Engineer: The target is a MobC family plasmid mobilization relaxosome protein from Gordonia: MSAKSSIIHVRVKDDERAAVDEIRDFYSAKDASAAIRHAIKLTHRYVKKQRAKGEVGNPVREEPRSRPVRSESARWASLLTQSTASINRVGNNANQIARRVNSGEVVELQEFVAELRELVAQIQAGVHEHLQS

The starting minibinder is: MSREDRERRRERRLIIYFALFVFLFEIVLSFVAYMIKAFPDNPDARKILEKLYEDFEKDKDELIEEYREARRR

Folding the sequences together gives this model.
Amino acid sequence: MSAKSSIIHVRVKDDERAAVDEIRDFYSAKDASAAIRHAIKLTHRYVKKQRAKGEVGNPVREEPRSRPVRSESARWASLLTQSTASINRVGNNANQIARRVNSGEVVELQEFVAELRELVAQIQAGVHEHLQS
Amino acid sequence: MSREDRERRRERRLIIYFALFVFLFEIVLSFVAYMIKAFPDNPDARKILEKLYEDFEKDKDELIEEYREARRR
Repeated sequence: MSAKSSIIHVRVKDDERAAVDEIRDFYSAKDASAAIRHAIKLTHRYVKKQRAKGEVGNPVREEPRSRPVRSESARWASLLTQSTASINRVGNNANQIARRVNSGEVVELQEFVAELRELVAQIQAGVHEHLQS
Repeated sequence: MSREDRERRRERRLIIYFALFVFLFEIVLSFVAYMIKAFPDNPDARKILEKLYEDFEKDKDELIEEYREARRR
């Protein structure tokens, strides 16, 4: 009951597949499965040696997934979120400028104008990209 | 779900999101109009802000027309 055959399903990225092929070629393994089994054997041997020395392996860092393919809705929602945040910043700046002008301070508008032009350009670029896809 | 159903749902989402972006454009125009009122005795600032308002209103109208053209296809 202790030993039985099983299958482990692993999805691999393109670079991981290339690594398996390189391992297969290096060891002259007949196929990818043989290369993987050989890699498991070597890694397990290394782990046993390290454990005998009292070592603990570094935690497996979760690999970043391939960037998720964003749906069209997610792209629009992201653009809306970014644009809303920009509008809130601009609104706060406009209020600050108005208070300074009302107190008699001389205020230059160049940064405010630049921020507004950037916001509009962001909206235009996002919408143009979306309409063309 | 059929391909036709997916296309119809996508089209509705496009309409909704585009309407929201036009609304954001209107908020930007409102900020510029608010700033024009904040500078009642500064004709140079007023001229700058009025030109900006006109430029953005034109940009909004062009974006709306581009959307209508994309829909007519």

Where do they meet?

Analyst: The binder's two helices lie along a largely hydrophobic, helical surface spanning target Glu72 to Ser133. Every structure and binding effect discussed here is a computational prediction, not a measurement.

Engineer: In the binder's first helix, Arg9 has no steady partner and Leu24 touches target Leu80 and Ile87. Should I expect Arg9His with Leu24Gln to boost binding?

Analyst: Yes, a boost is predicted, and this mutant becomes the reference, the design to build on and compare against. Gln24 keeps target Ile87 and hydrogen-bonds to Ser83 and Thr84, plausibly satisfying hydroxyls that leucine cannot.

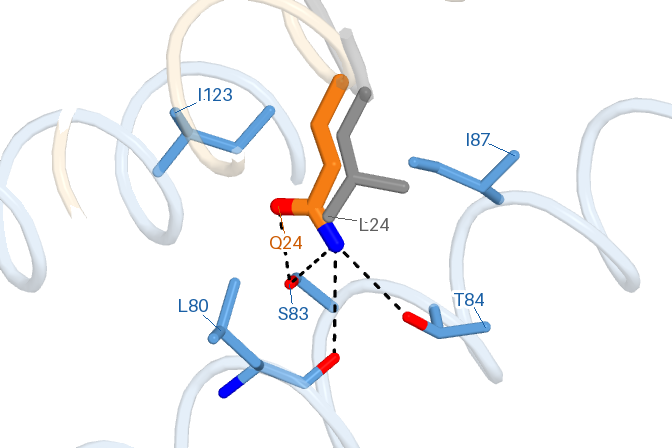
Leu24Gln near target Ser83, Thr84 and Ile87, with the old side chain gray, the new orange and target residues blue. Throughout, dashed lines are the polar contacts of just the one model drawn; the text follows the consensus of the predictions, so the two can differ.

Engineer: Phe21 touches target Leu80, Ile123, Gly126 and Val127; Val28 meets Leu119; Leu52 meets Val113, Leu116 and Arg117. Is the Phe21Trp, Val28Leu, Leu52Phe mutant stronger or weaker?

Analyst: Far weaker, by prediction. No reliable pose emerges; three larger side chains may overcrowd the interface.

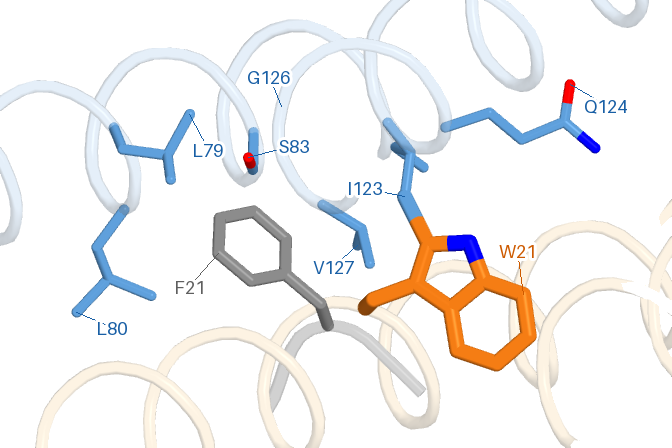
Phe21Trp near target Leu80, Ile123 and Val127.

Engineer: Glu7 lacks steady contacts, Leu14 meets target His130, and Ile48 grazes Val113. What do Glu7Arg, Leu14Arg and Ile48Leu do to the complex?

Analyst: They strengthen it in the model, giving a new reference. Arg7 stays free, Arg14 skims target His130 and Ser133, and Leu48 skims Val113. These contacts don't explain the gain.

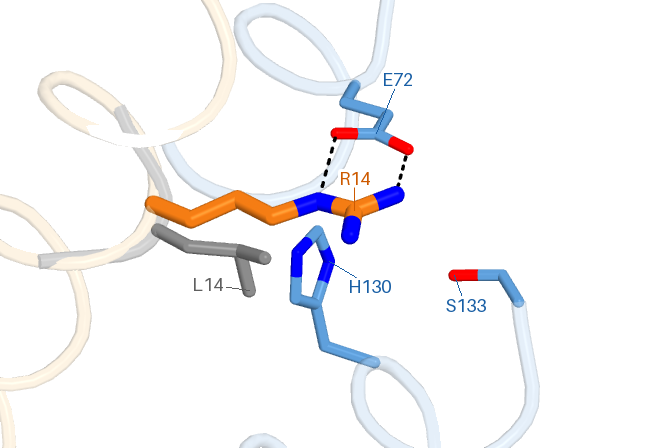
Leu14Arg near target Glu72, His130 and Ser133, with the old binder laid onto the new pose.

Engineer: Phe39, in the binder's loop, rests against target Ile97, Val101 and Leu109, while Gln24 bonds to Ser83 and Thr84. Would an Arg14Val, Gln24Glu, Phe39Trp mutant bind less well?

Analyst: Yes, much less well, as modelled. Those contacts persist, and Val14 brushes target Trp76. Partly burying glutamate's charge may be costly, though its effect isn't isolated.

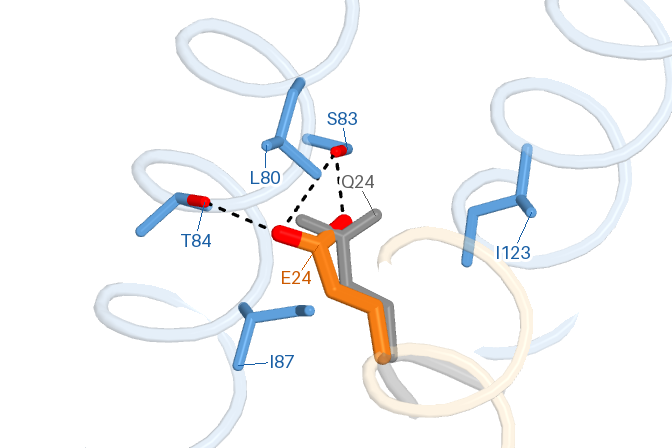
Gln24Glu near target Ser83, Thr84 and Ile87.

Engineer: Arg14 skims target His130, and Glu66 hydrogen-bonds to His128. Tell me if Arg14Gln with Glu66Asp compromises binding.

Analyst: Yes, predicted binding is compromised. Gln14 hydrogen-bonds to target Glu72 and Asp66 retains His128, so the contacts offer no clear cause.

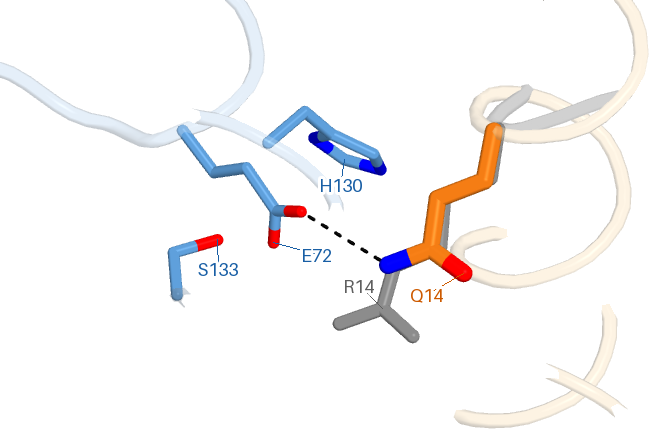
Arg14Gln near target Glu72 and His130.

Engineer: Phe21 sits against target Leu80, Ile123 and Val127; Asp55 has no steady partner. True or false: Phe21Tyr with Asp55Glu strengthens binding.

Analyst: False; computed binding is essentially unchanged, so the reference stays. Tyr21 hydrogen-bonds to target Leu80's backbone and Glu55 forms a salt bridge with Arg117, perhaps only repaying the cost of shedding water.

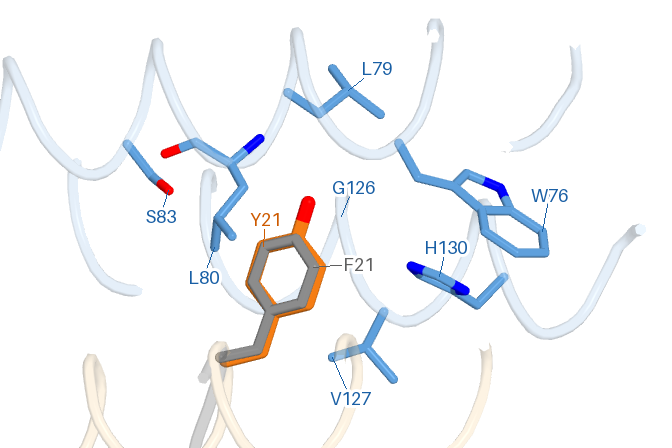
Phe21Tyr near target Leu80, Val127 and His130.

Engineer: Arg13 hydrogen-bonds to target Ser73, Phe18 touches Val127, and Leu52 touches Val113. Should I expect a boost from Arg13Ser, Phe18Ile and Leu52Ile?

Analyst: No, expect a decline. Ile52 keeps target Val113, but Ser13 loses the hydrogen bond and Ile18 merely grazes Leu131. The shorter side chains may reach poorly.

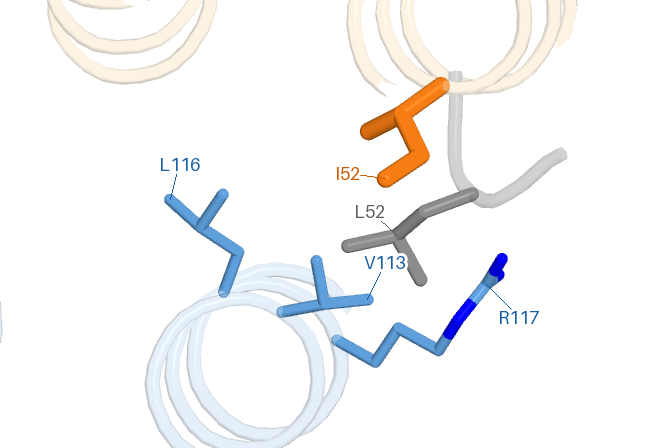
Leu52Ile near target Val113, Leu116 and Arg117.

Engineer: Glu26 lacks steady contacts; Leu63 nestles against target Gln124, Val127 and His128. Is the Glu26Arg, Leu63Phe mutant stronger or weaker?

Analyst: Weaker, in the prediction. Arg26 stays free, while binder Phe63 and Glu66 both lose target His128, suggesting that the ring disturbs this corner.

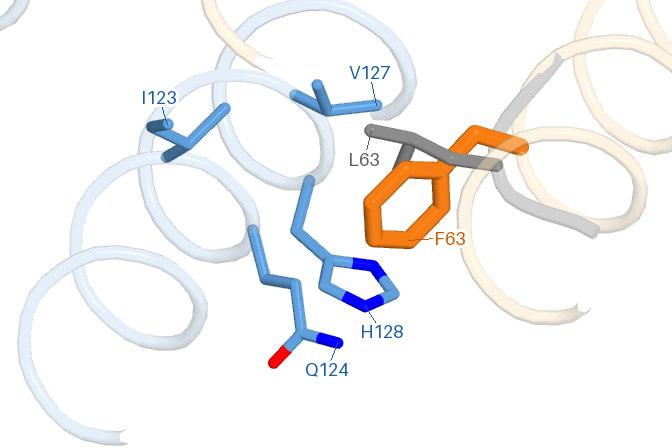
Leu63Phe near target Gln124, Val127 and His128.

Engineer: Ala70 grazes target Leu131, and Phe21 still meets Leu80, Ile123 and Val127. What does Phe21Tyr with Ala70Glu do to binding strength?

Analyst: Nothing notable is predicted, and neither is kept. Tyr21 adds target Gly126 and Glu70 leans on Leu131. Tyrosine apparently fits much as phenylalanine does.

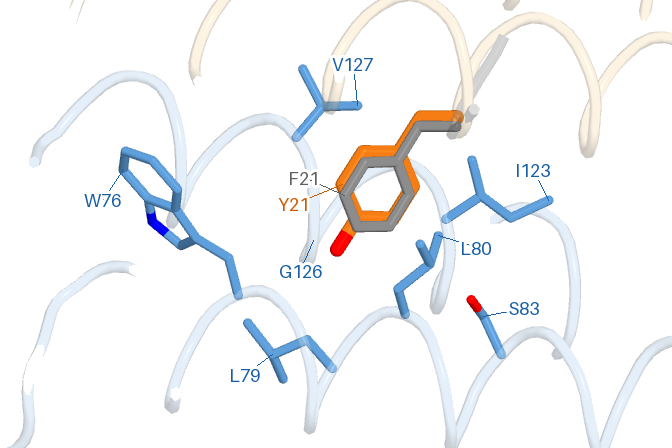
Phe21Tyr near target Leu80, Ile123 and Gly126.

Engineer: Arg13 bonds to target Ser73, Gln24 to Ser83 and Thr84, and Ala45 brushes Leu109. Would an Arg13Phe, Gln24Glu, Ala45Leu mutant bind less well?

Analyst: Yes, the computed loss is large. Phe13 lies against target Ser73, Leu45 against Leu109, and Glu24 keeps its hydrogen bonds. Both Glu24 mutants fare badly, casting suspicion on the charge.

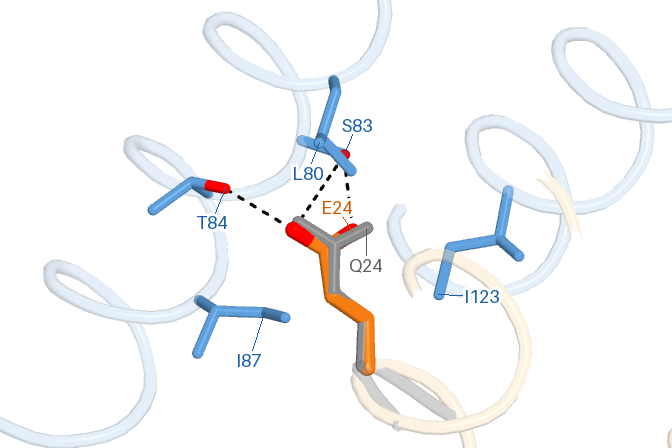
Gln24Glu near target Leu80, Ser83 and Thr84.

Engineer: With Arg13 bonded to target Ser73 and Ala70 just reaching Leu131, tell me if Arg13Lys plus Ala70Val compromises binding.

Analyst: It doesn't; predicted binding strengthens, making this the reference. Lys13 only brushes target Ser73 and Trp76, but Val70 settles against Leu131. Binder Arg14 and Tyr17 gain target Trp76 and Ala77 respectively, so added packing may explain it.

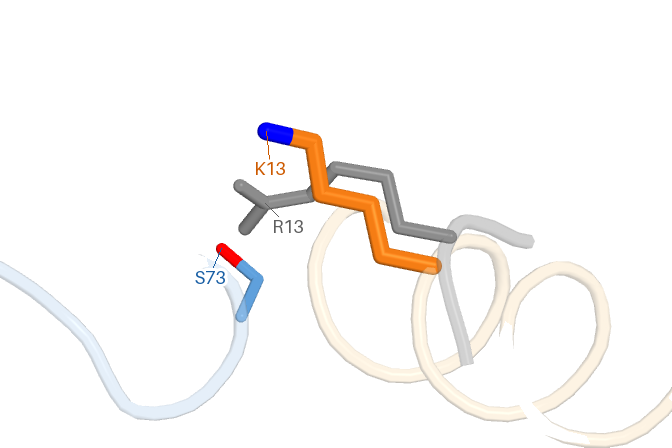
Arg13Lys near target Ser73.

Engineer: Lys13 has those light contacts, Tyr17 covers target Ser73, Trp76, Ala77 and Leu80, and binder Arg73 is free. True or false: Lys13Leu, Tyr17Phe and Arg73Glu strengthen binding.

Analyst: False; modelled binding is about level, and the reference stands. Contacts are unchanged, suggesting that Tyr17's hydroxyl is dispensable.

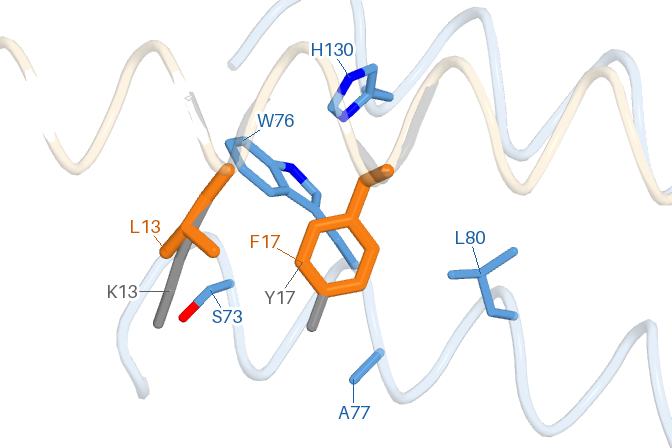
Tyr17Phe and Lys13Leu near target Ser73, Trp76 and Leu80.

Engineer: Arg14 now engages target Trp76, His130 and Ser133; Phe18 meets Val127; Phe31 covers Ile87, Val90, Gly91 and Leu116. Should Arg14Gln, Phe18Leu and Phe31Ile boost binding?

Analyst: No, a decline is expected. Gln14 shifts to target Glu72, Leu18 to Leu131, and Ile31 keeps only Val90. Lost aromatic coverage may contribute.

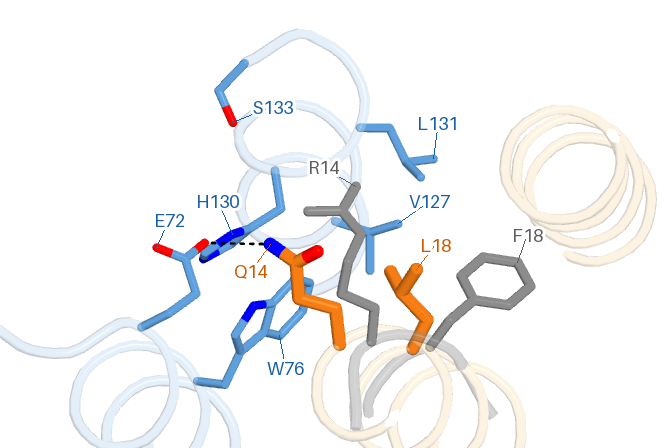
Arg14Gln and Phe18Leu near target Glu72, Val127 and Leu131.

Engineer: Phe18 touches target Val127, and Glu66 bonds to His128. Is the Phe18Leu, Glu66Val mutant stronger or weaker?

Analyst: Weaker, as computed. Leu18 only skims target Trp76 and Val127, and Val66 skims Leu131. Looser packing and the missing hydrogen bond are both plausible causes.

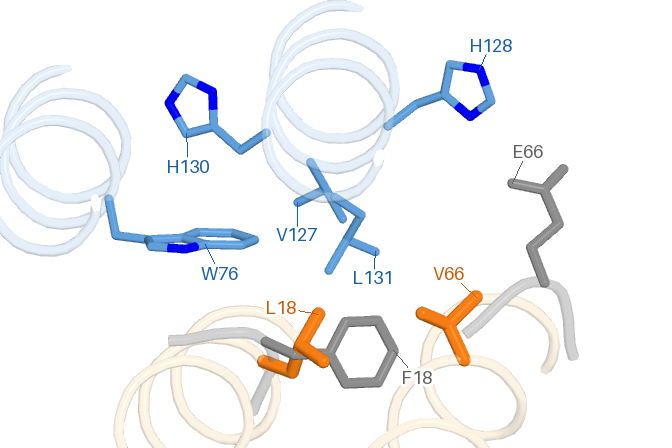
Phe18Leu and Glu66Val near target Val127, His128 and Leu131.

Engineer: Phe25 meets target Val120, Phe39 meets Ile97, Val101 and Leu109, and Leu49 shares Leu109. What do Phe25Leu, Phe39Trp and Leu49Trp do to the complex?

Analyst: They greatly weaken it in the model. Leu25 adds target Ile123 and Trp49 adds Phe112, Val113 and Leu116, but Trp39 loses Ile97. Binder Tyr34 and Met35 lose target Ala94, as though the bulky rings prop this end open.

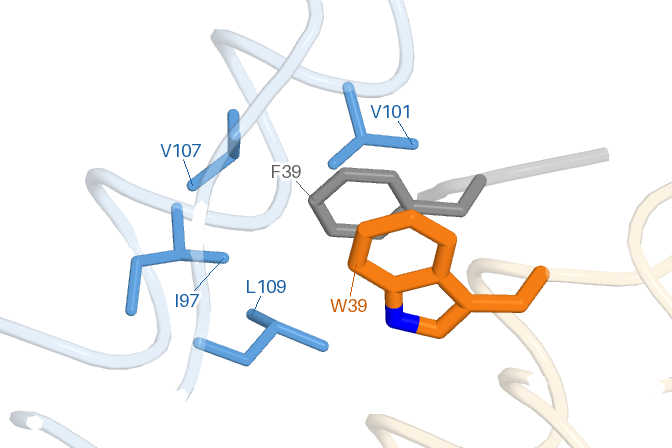
Phe39Trp near target Ile97, Val101 and Leu109.

Engineer: Phe25 rests on target Val120 and Leu52 on Val113. Would a Phe25Met, Leu52Phe mutant bind less well?

Analyst: Yes, far less well, by prediction. Met25 moves to target Ile123 and Phe52 to Leu116, Arg117 and Val120. Binder Tyr34 loses target Ala94 and Asn95, hinting at shifted helices.

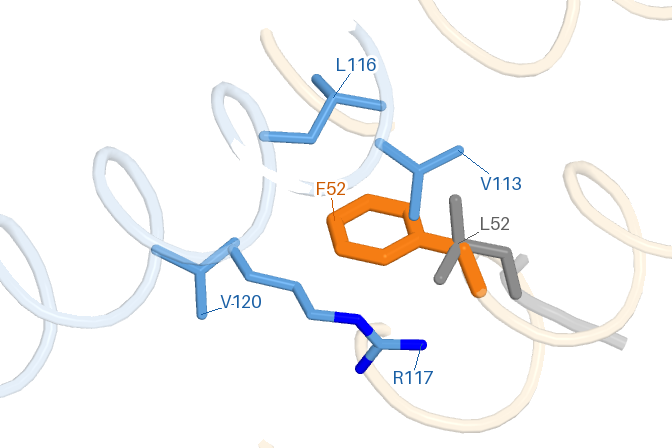
Leu52Phe near target Val113, Leu116 and Val120.

Engineer: Leu52 touches target Val113; Leu63 touches Gln124, Val127 and His128. Tell me if Leu52Val with Leu63Lys compromises binding.

Analyst: Yes, predicted binding is severely compromised. There is no dependable pose, but shortening one leucine and replacing another with a charge could undermine the second helix's hydrophobic face.

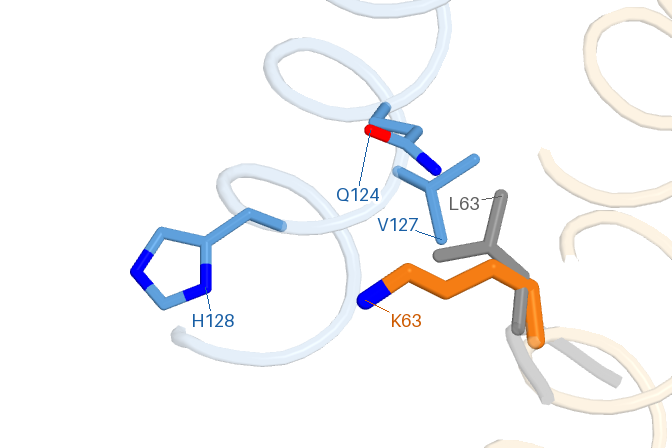
Leu63Lys near target Gln124, Val127 and His128.

Engineer: Arg10 has no steady partner, while Phe39 and Leu63 hold the patches around target Val101 and Val127. True or false: Arg10Met, Phe39Gly and Leu63Asn strengthen binding.

Analyst: False; computed binding gets much weaker. The binder's placement becomes uncertain, possibly because hydrophobic anchors vanish at both ends.

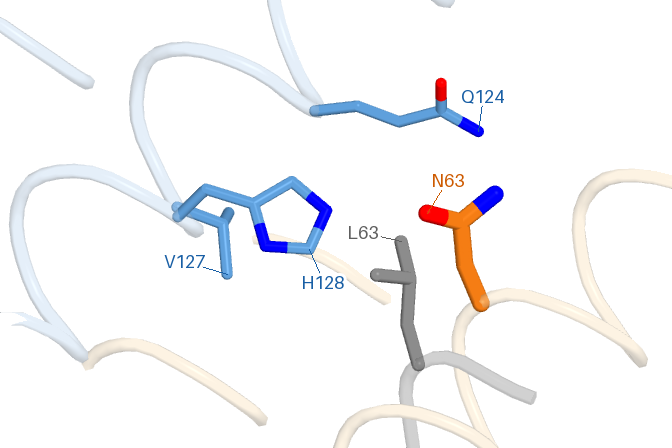
Leu63Asn near target Gln124, Val127 and His128.

Engineer: Phe39 spans target Ile97, Val101 and Leu109, and Glu66 bonds to His128. Should I expect Phe39Leu with Glu66Asp to boost binding?

Analyst: No, expect a steep decline. Asp66 keeps its bond, but Leu39 misses target Ile97, and binder Tyr34 and Ala38 lose Ala94 and Ala98 respectively. Leucine may fit this patch poorly, though Asp66 could contribute.

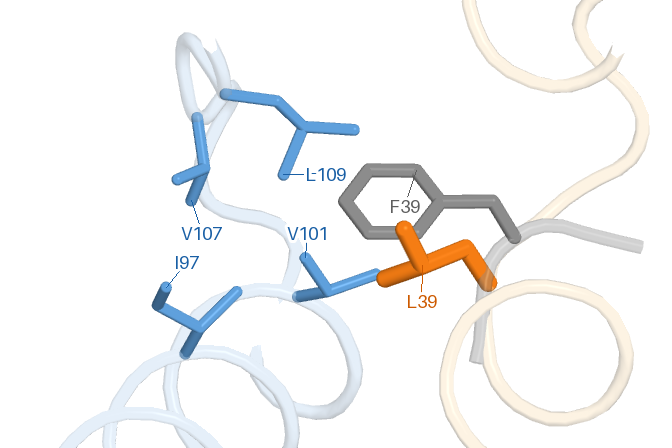
Phe39Leu near target Ile97, Val101 and Leu109.

Engineer: Which design comes out best?

Analyst: The one carrying Glu7Arg, Arg9His, Arg13Lys, Leu14Arg, Leu24Gln, Ile48Leu and Ala70Val. It has a confidently modelled interface and is predicted to bind far better than the start: MSREDRRRHRERKRIIYFALFVFQFEIVLSFVAYMIKAFPDNPDARKLLEKLYEDFEKDKDELIEEYREVRRR

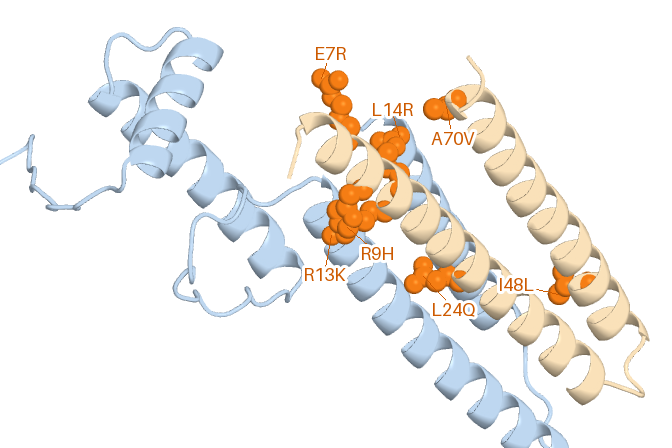
The final complex, with the target pale blue, the binder pale orange and side chains differing from the start as orange spheres.

Engineer: What does this target want from a binder?

Analyst: The predictions favor a long hydrophobic face with a neutral hydrogen-bonding residue, Gln24, opposite target Ser83 and Thr84. Binder rings carry much of the packing: phenylalanine or tyrosine at 17 and 21 against target Leu80, Phe18 against Val127, Phe25 against Val120, Phe31 over Ile87 and Gly91, and Phe39 among Ile97, Val101 and Leu109.

On the second helix, they favor leucines at 49, 52 and 63, Glu66 reaching target His128, and Val70 against Leu131. Back on the first, Arg14 engages target Trp76 and His130, and Tyr34 bonds to Asn95.

Because substitutions come in groups, individual preferences remain inferences. Still, the predictions argue against a negative charge at binder position 24, against resizing Phe39 or those leucines, against polar residues at 63, and against trading interface rings for smaller side chains.